User: How can a nanobody grip a site where aromatic and aliphatic side chains lie among charged ones, mostly on loops? The target is a ricin B lectin domain-containing protein from Streptomyces.

Target: MLAAVTVPPASAATPPPTAGKYTVRVAHSGKCLGPRDDSTAEGVVIVQQPCDGRPSQKVTLITARGDIPANSFFFRTSTGLCWNVKDNIHHVGVPIIQWPCSRAMNEVFTAYGDHHPWDGYILRTHTTRPKYWNCLHIRDASTADDATLIQHPCNLHGDGILNDTFHLTPA

Starting nanobody: QVQLVESGGGLVRTGGSLRLSCAASGSSLFILLTKWYRQAPGLQREWIATIKQDGSTKYASSVEGRFTGSRENEETVYLYLNNLEPEDTAVYYCEVYFLGRRRSYWGQGTQVTVSS

Modelled complex:
Amino acid sequence: MLAAVTVPPASAATPPPTAGKYTVRVAHSGKCLGPRDDSTAEGVVIVQQPCDGRPSQKVTLITARGDIPANSFFFRTSTGLCWNVKDNIHHVGVPIIQWPCSRAMNEVFTAYGDHHPWDGYILRTHTTRPKYWNCLHIRDASTADDATLIQHPCNLHGDGILNDTFHLTPA
Amino acid sequence: QVQLVESGGGLVRTGGSLRLSCAASGSSLFILLTKWYRQAPGLQREWIATIKQDGSTKYASSVEGRFTGSRENEETVYLYLNNLEPEDTAVYYCEVYFLGRRRSYWGQGTQVTVSS
């Protein structure tokens, strides 16, 4: 059956995030992202923890420029480090760490989303060999404290798990 | 705003070839999955091809071996139509799923007409 093009009338799409300071909350657990143990050290993994307003749970999104998609950002921590796909590895399960900001592509994350009942963002990673494209996930959809932020193949919307969906709340 | 436009249709003779394009425009779009359909006059719409983000493809038996789908980039997918026959005359549509969107999007269609 030919559907008349059944795309609903465009509702106001969720605007992309703008540069600025945010708390990052993952939808499936409602928890906030920050470095394990509130550490200031280089190389520490980013994990989910109860949201409590502490400075380590705030990041500054800085617009990334270049031959990259629109709505791409560096995520700078409260201590001046950047979220970084560890060692620029493209494999599934690679953790996100905090690392001295180098402005390399493995520190770039691109936001995708729309406002219809899903109001969070999908955050796409960039590594040197994307055979398929990876997105940020909480490992295993765990709801536990200290579950690790990783990269994992991007999902078609509709899986319902939402460990790949992030709310950016101005801070 | 998302806009999805098919193009590349036209009039060709039997045995000819065309390249159809399904192109998205808008902010922050990334195609994960494209499906192609066609509808001939008086017939039901028929699925003919699926192209995934990794470039893998699947085809209806009516077109396998003659049609080839490929992903050009994050926002554009092609369907190559070869060895066209009059029975391939139809309006061709793409249906696209984007990263971070809950629904699929459709273009307006592009006419392919194959003459003897």

Model: It must cover nonpolar surface without leaving buried polar groups unpaired. Every structure and binding effect here is computed by a structure prediction model, not measured. Numbering runs sequentially along each chain, not by an antibody scheme.

User: What does L to D at position 32, in the binder's CDR1, do?

Model: It is predicted to be deleterious, so the start remains the incumbent, our best design so far. Neither is placed reliably on the target, leaving no contacts to explain the difference.

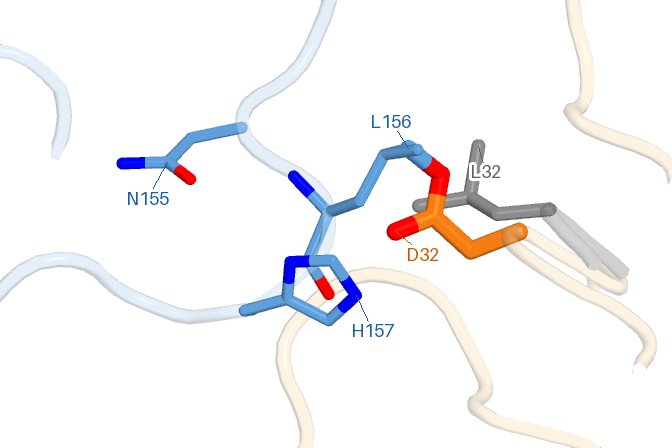
L to D at position 32, with the old side chain gray, the new one orange, and target N155, L156 and H157 blue. In every panel, a dashed line is a polar contact in that particular model; some don't hold up in repeat predictions, and the text doesn't count them.

User: And S to W at position 104, in CDR3?

Model: The change is predicted to be neutral and is not kept. With either side chain, the binder's placement is uncertain.

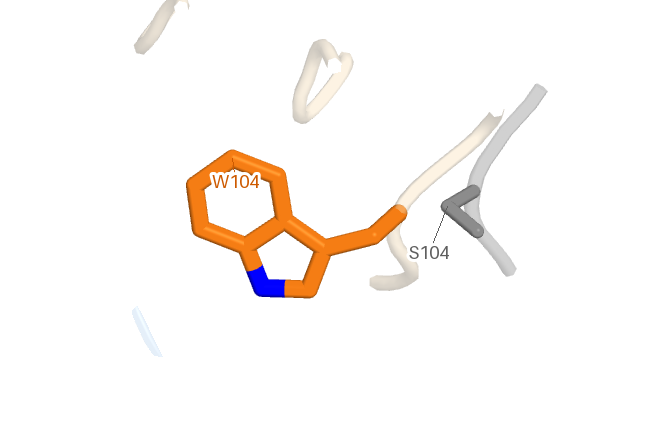
S to W at position 104, with no target residue close enough to draw.

User: What about G to L at position 100 with R to Q at position 101?

Model: The calculation disfavors this CDR3 pair. The mutant still lacks a dependable placement, and neither change can be blamed alone.

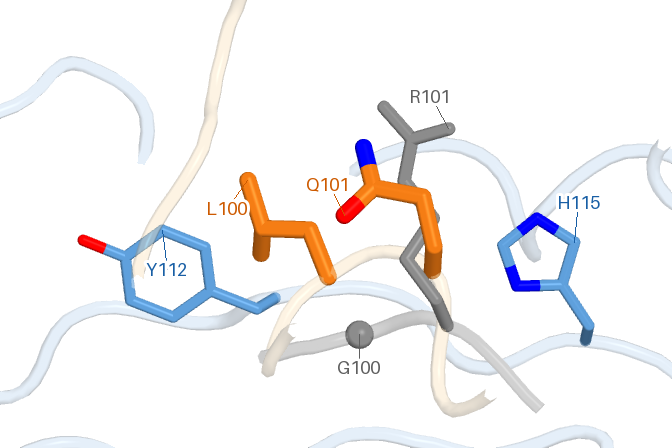
G to L at position 100 and R to Q at position 101 near target Y112 and H115, with the old binder overlaid on the new pose.

User: Suppose the only change is R to Y at position 101.

Model: That is favored, and the mutant becomes the incumbent. A defined interface appears, with Y101 resting against target H115 and hydrogen bonding to it. Tyrosine's ring and hydroxyl plausibly suit histidine, which is also both aromatic and polar.

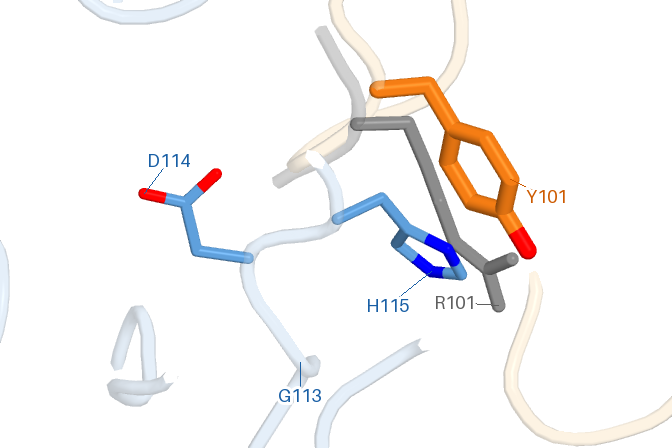
R to Y at position 101 beside target G113, D114 and H115.

User: How does D to P at position 54, in CDR2, fare?

Model: By the model, this mutant is more likely to bind, and it takes over. Aspartate only grazes target P130 and K131, whereas proline nestles against them and against Y132 and W133. Its rigid, nonpolar ring may fit that loop better. Binder L32, Q53 and E74 also gain contacts with target W133, Y132 and P69, respectively.

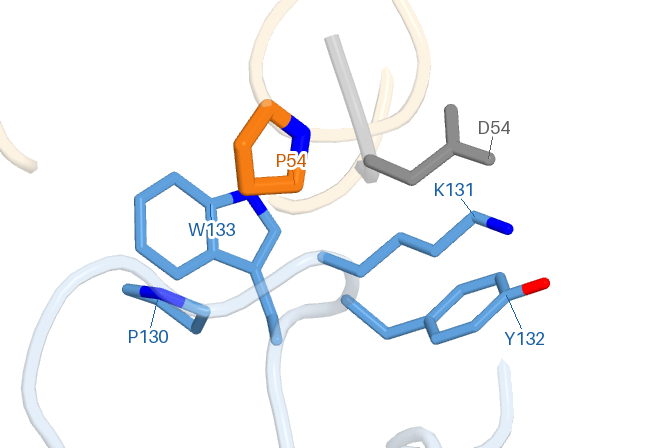
D to P at position 54 beside target P130, K131, Y132 and W133.

User: What happens with L to V at position 32?

Model: It is strongly disfavored by the calculation. Leucine lies against target W133, C154 and L156, but with valine the binder has no reliable placement. Valine is also nonpolar, so its shorter reach or different branching is probably responsible.

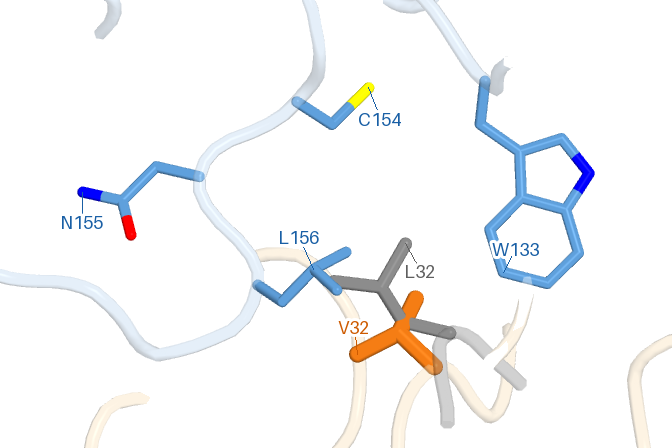
L to V at position 32 near target W133, C154 and L156.

User: And Q to L at position 53, in CDR2?

Model: Binding becomes less likely, by the model. Glutamine leans on target Y132, while leucine merely brushes target W133. The branched side chain seems a poorer fit beside the tyrosine.

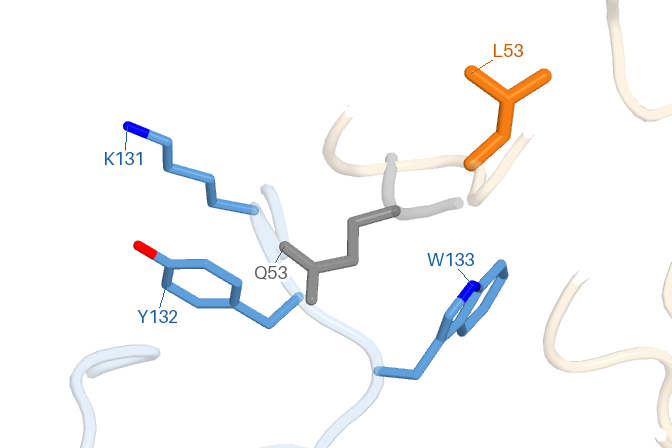
Q to L at position 53 near target K131, Y132 and W133.

User: What of L to K at position 29, in CDR1?

Model: The calculation disfavors it. Leucine's glancing contact with target Y112 disappears and lysine finds no lasting partner, although binder Q53 gains contact with target W133. The new charge may have nothing to pair with.

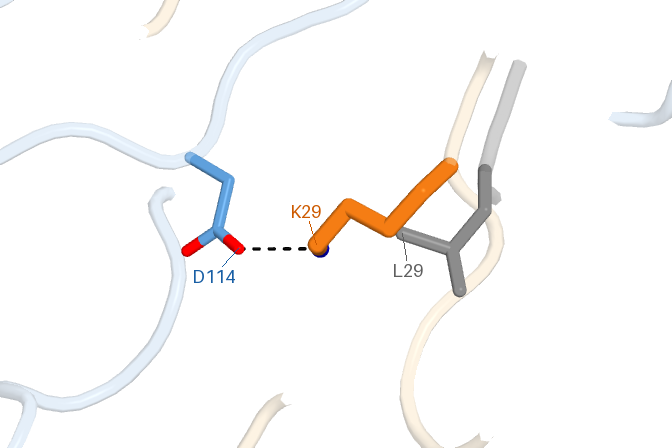
L to K at position 29 near target D114.

User: How does L to D at position 32 behave in the present incumbent?

Model: It is predicted to be highly deleterious. Leucine's contacts with target W133, C154 and L156 give way to an uncertain placement. Burying a carboxylate against that nonpolar patch is probably costly.

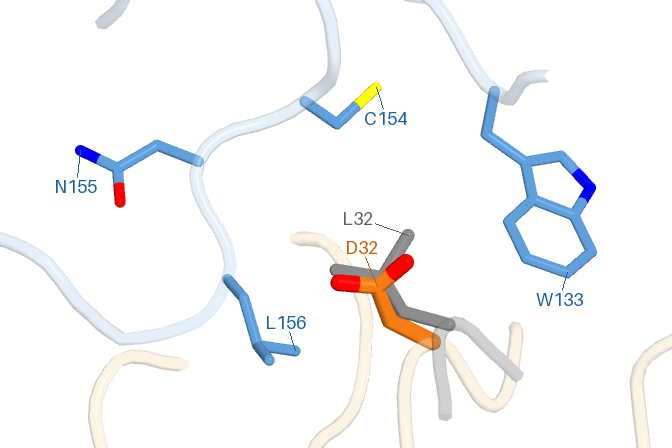
L to D at position 32 near target W133, C154 and L156.

User: What about P to E at position 54?

Model: This mutant is less likely to bind, by the model. Of proline's target partners, glutamate retains only Y132, and the contacts that binder L32, Q53 and E74 gain alongside proline vanish. That suggests proline helps seat other parts of the binder.

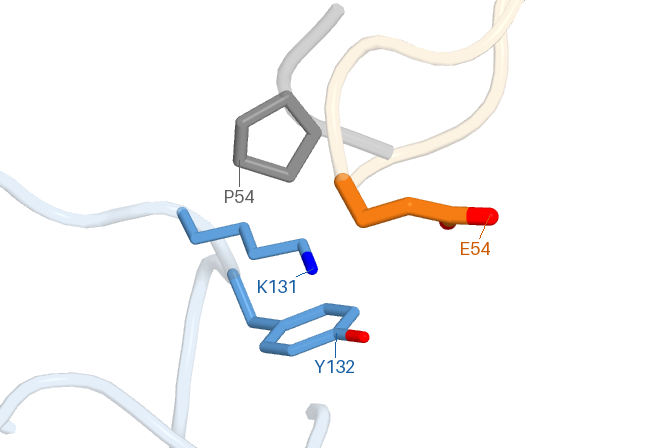
P to E at position 54 near target K131 and Y132, with the old binder overlaid on the new pose.

User: And G to L at position 100 by itself?

Model: The calculation heavily disfavors it. Glycine's backbone hydrogen bonds to the backbone of target H115, while the mutant has no trustworthy placement. So close an approach may leave no room for leucine, or require glycine's unusual backbone angles.

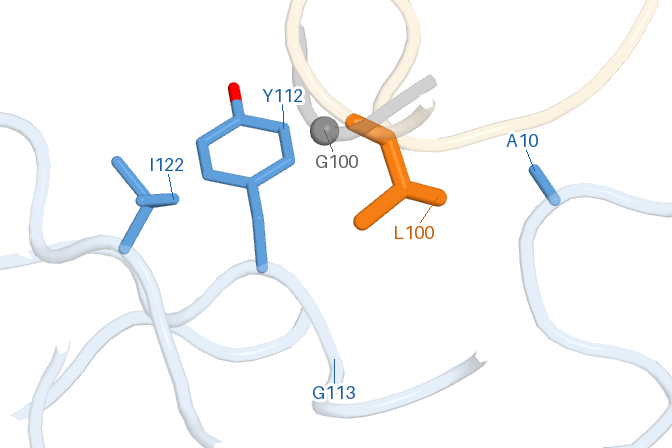
G to L at position 100 near target Y112, G113 and I122.

User: What does L to I at position 99, in CDR3, do?

Model: It is predicted to be beneficial and is carried forward. Isoleucine keeps leucine's contacts with target Y112 and I122, trading C135 and C154 for R124. Binder R102 now meets target G158, forms a salt bridge with D164 and hydrogen bonds to T165, while binder E74 leaves target P69. Branching nearer the backbone may reposition CDR3.

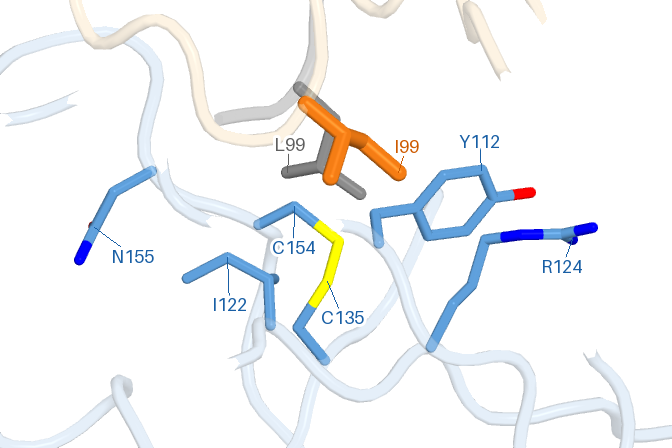
L to I at position 99 among target Y112, I122, R124, C135 and C154.

User: Take S to M at position 28 together with K to S at position 52.

Model: The calculation favors the pair, giving a new incumbent. In CDR1, serine only skims target Y112, whereas the longer methionine reaches target P16 and N71. In CDR2, lysine has no stable partner, but S52 makes a backbone hydrogen bond to target W133. Meanwhile, binder I99 loses target R124, and binder R102 loses its bonds to target D164 and T165. Either change, or both, could supply the benefit.

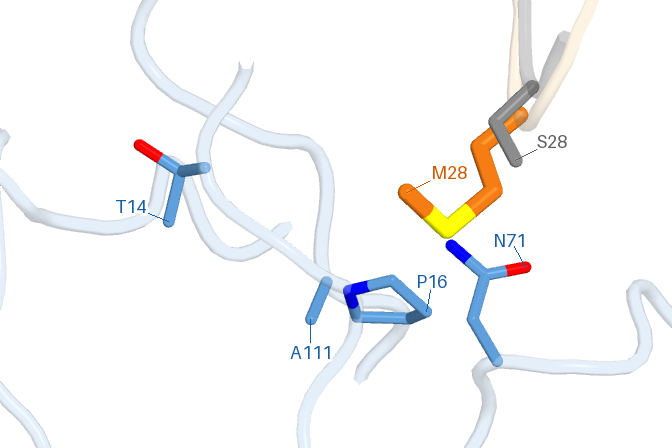
S to M at position 28 near target T14, P16, N71 and A111.

User: What follows from P to D at position 54?

Model: By the model, binding is far less likely. Aspartate keeps only Y132 from the target loop that proline covers. Binder S52 and Q53 lose their hydrogen bonds to target W133, and Q53 also parts from target Y132, again suggesting that proline organizes CDR2.

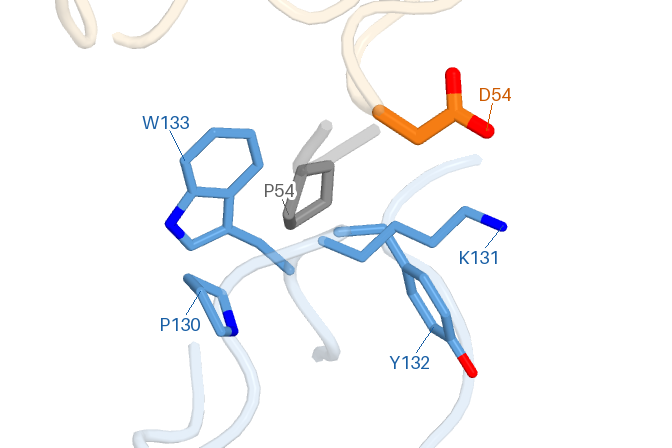
P to D at position 54 beside target P130, K131, Y132 and W133.

User: And L to S at position 32?

Model: A large deleterious effect is predicted. Serine touches target L156 and hydrogen bonds to its backbone, but gives up leucine's contacts with W133 and C154. Binder L33, S52 and P54 lose their links to target L156, W133 and P130, respectively. New contacts from binder M28, Q53 and I99 apparently cannot replace leucine's nonpolar bulk.

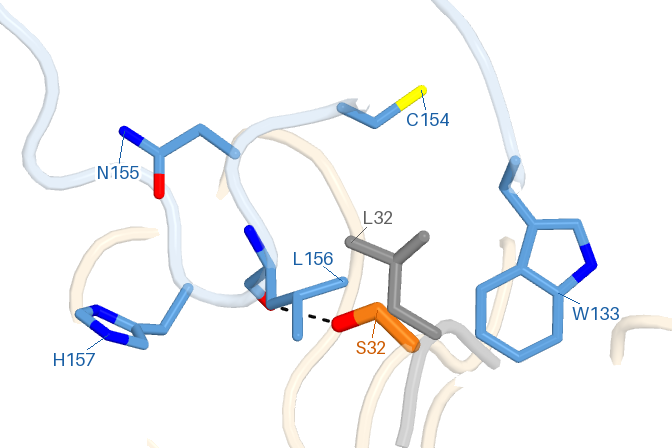
L to S at position 32 near target W133, C154 and L156.

User: What about L to I at position 29 with Q to H at position 53?

Model: Together they are favored by the calculation, and both are kept. Isoleucine, like leucine, only grazes target Y112. Histidine preserves glutamine's contact with target Y132 and its hydrogen bond to the backbone of target W133. Farther away, binder I99 regains target R124, and binder R102 regains target D164 and T165. The unchanged local contacts do not explain the gain, and neither change can take sole credit.

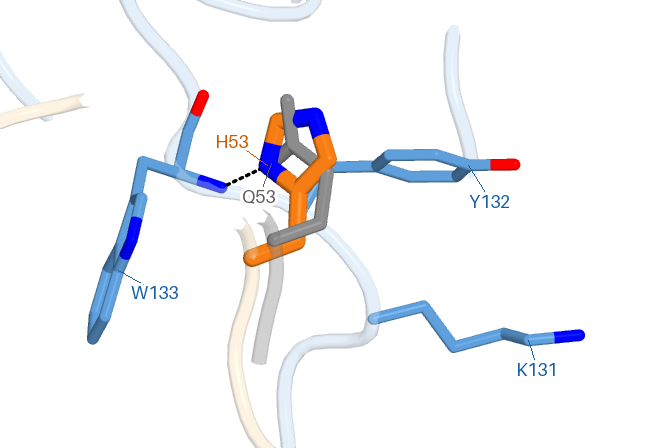
Q to H at position 53 beside target K131, Y132 and W133.

User: Which design is best overall?

Model: The incumbent, carrying M28, I29, S52, H53, P54, I99 and Y101. By the model, it is far more likely to bind than the start, and its interface is confidently predicted.

Final nanobody: QVQLVESGGGLVRTGGSLRLSCAASGSMIFILLTKWYRQAPGLQREWIATISHPGSTKYASSVEGRFTGSRENEETVYLYLNNLEPEDTAVYYCEVYFIGYRRSYWGQGTQVTVSS

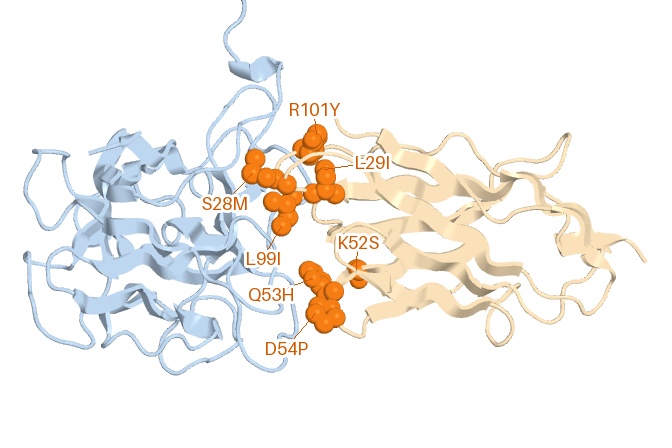
The whole final complex, with the target pale blue, the binder pale orange, and side chains that differ from the start as orange spheres.

User: What does this target want from a binder?

Model: The predictions favor closely fitting nonpolar side chains around target W133: leucine at binder position 32, also reaching target C154 and L156, and proline at 54, along the target loop from P130 to W133. Binder F30 and framework R71 also meet that tryptophan, though no mutant tests them.

In CDR3, they favor isoleucine at 99 against target Y112 and I122, then glycine at 100 and tyrosine at 101 to engage target H115. Untested binder charges complete the modelled interface, R102 pairing with target D114 and D164, and E74 with target R124. Binder M28 with S52, and I29 with H53, are supported only as pairs.

The predictions argue against shorter or polar side chains at binder position 32, acidic ones at 54, leucine at 53 or 100, and lysine at 29.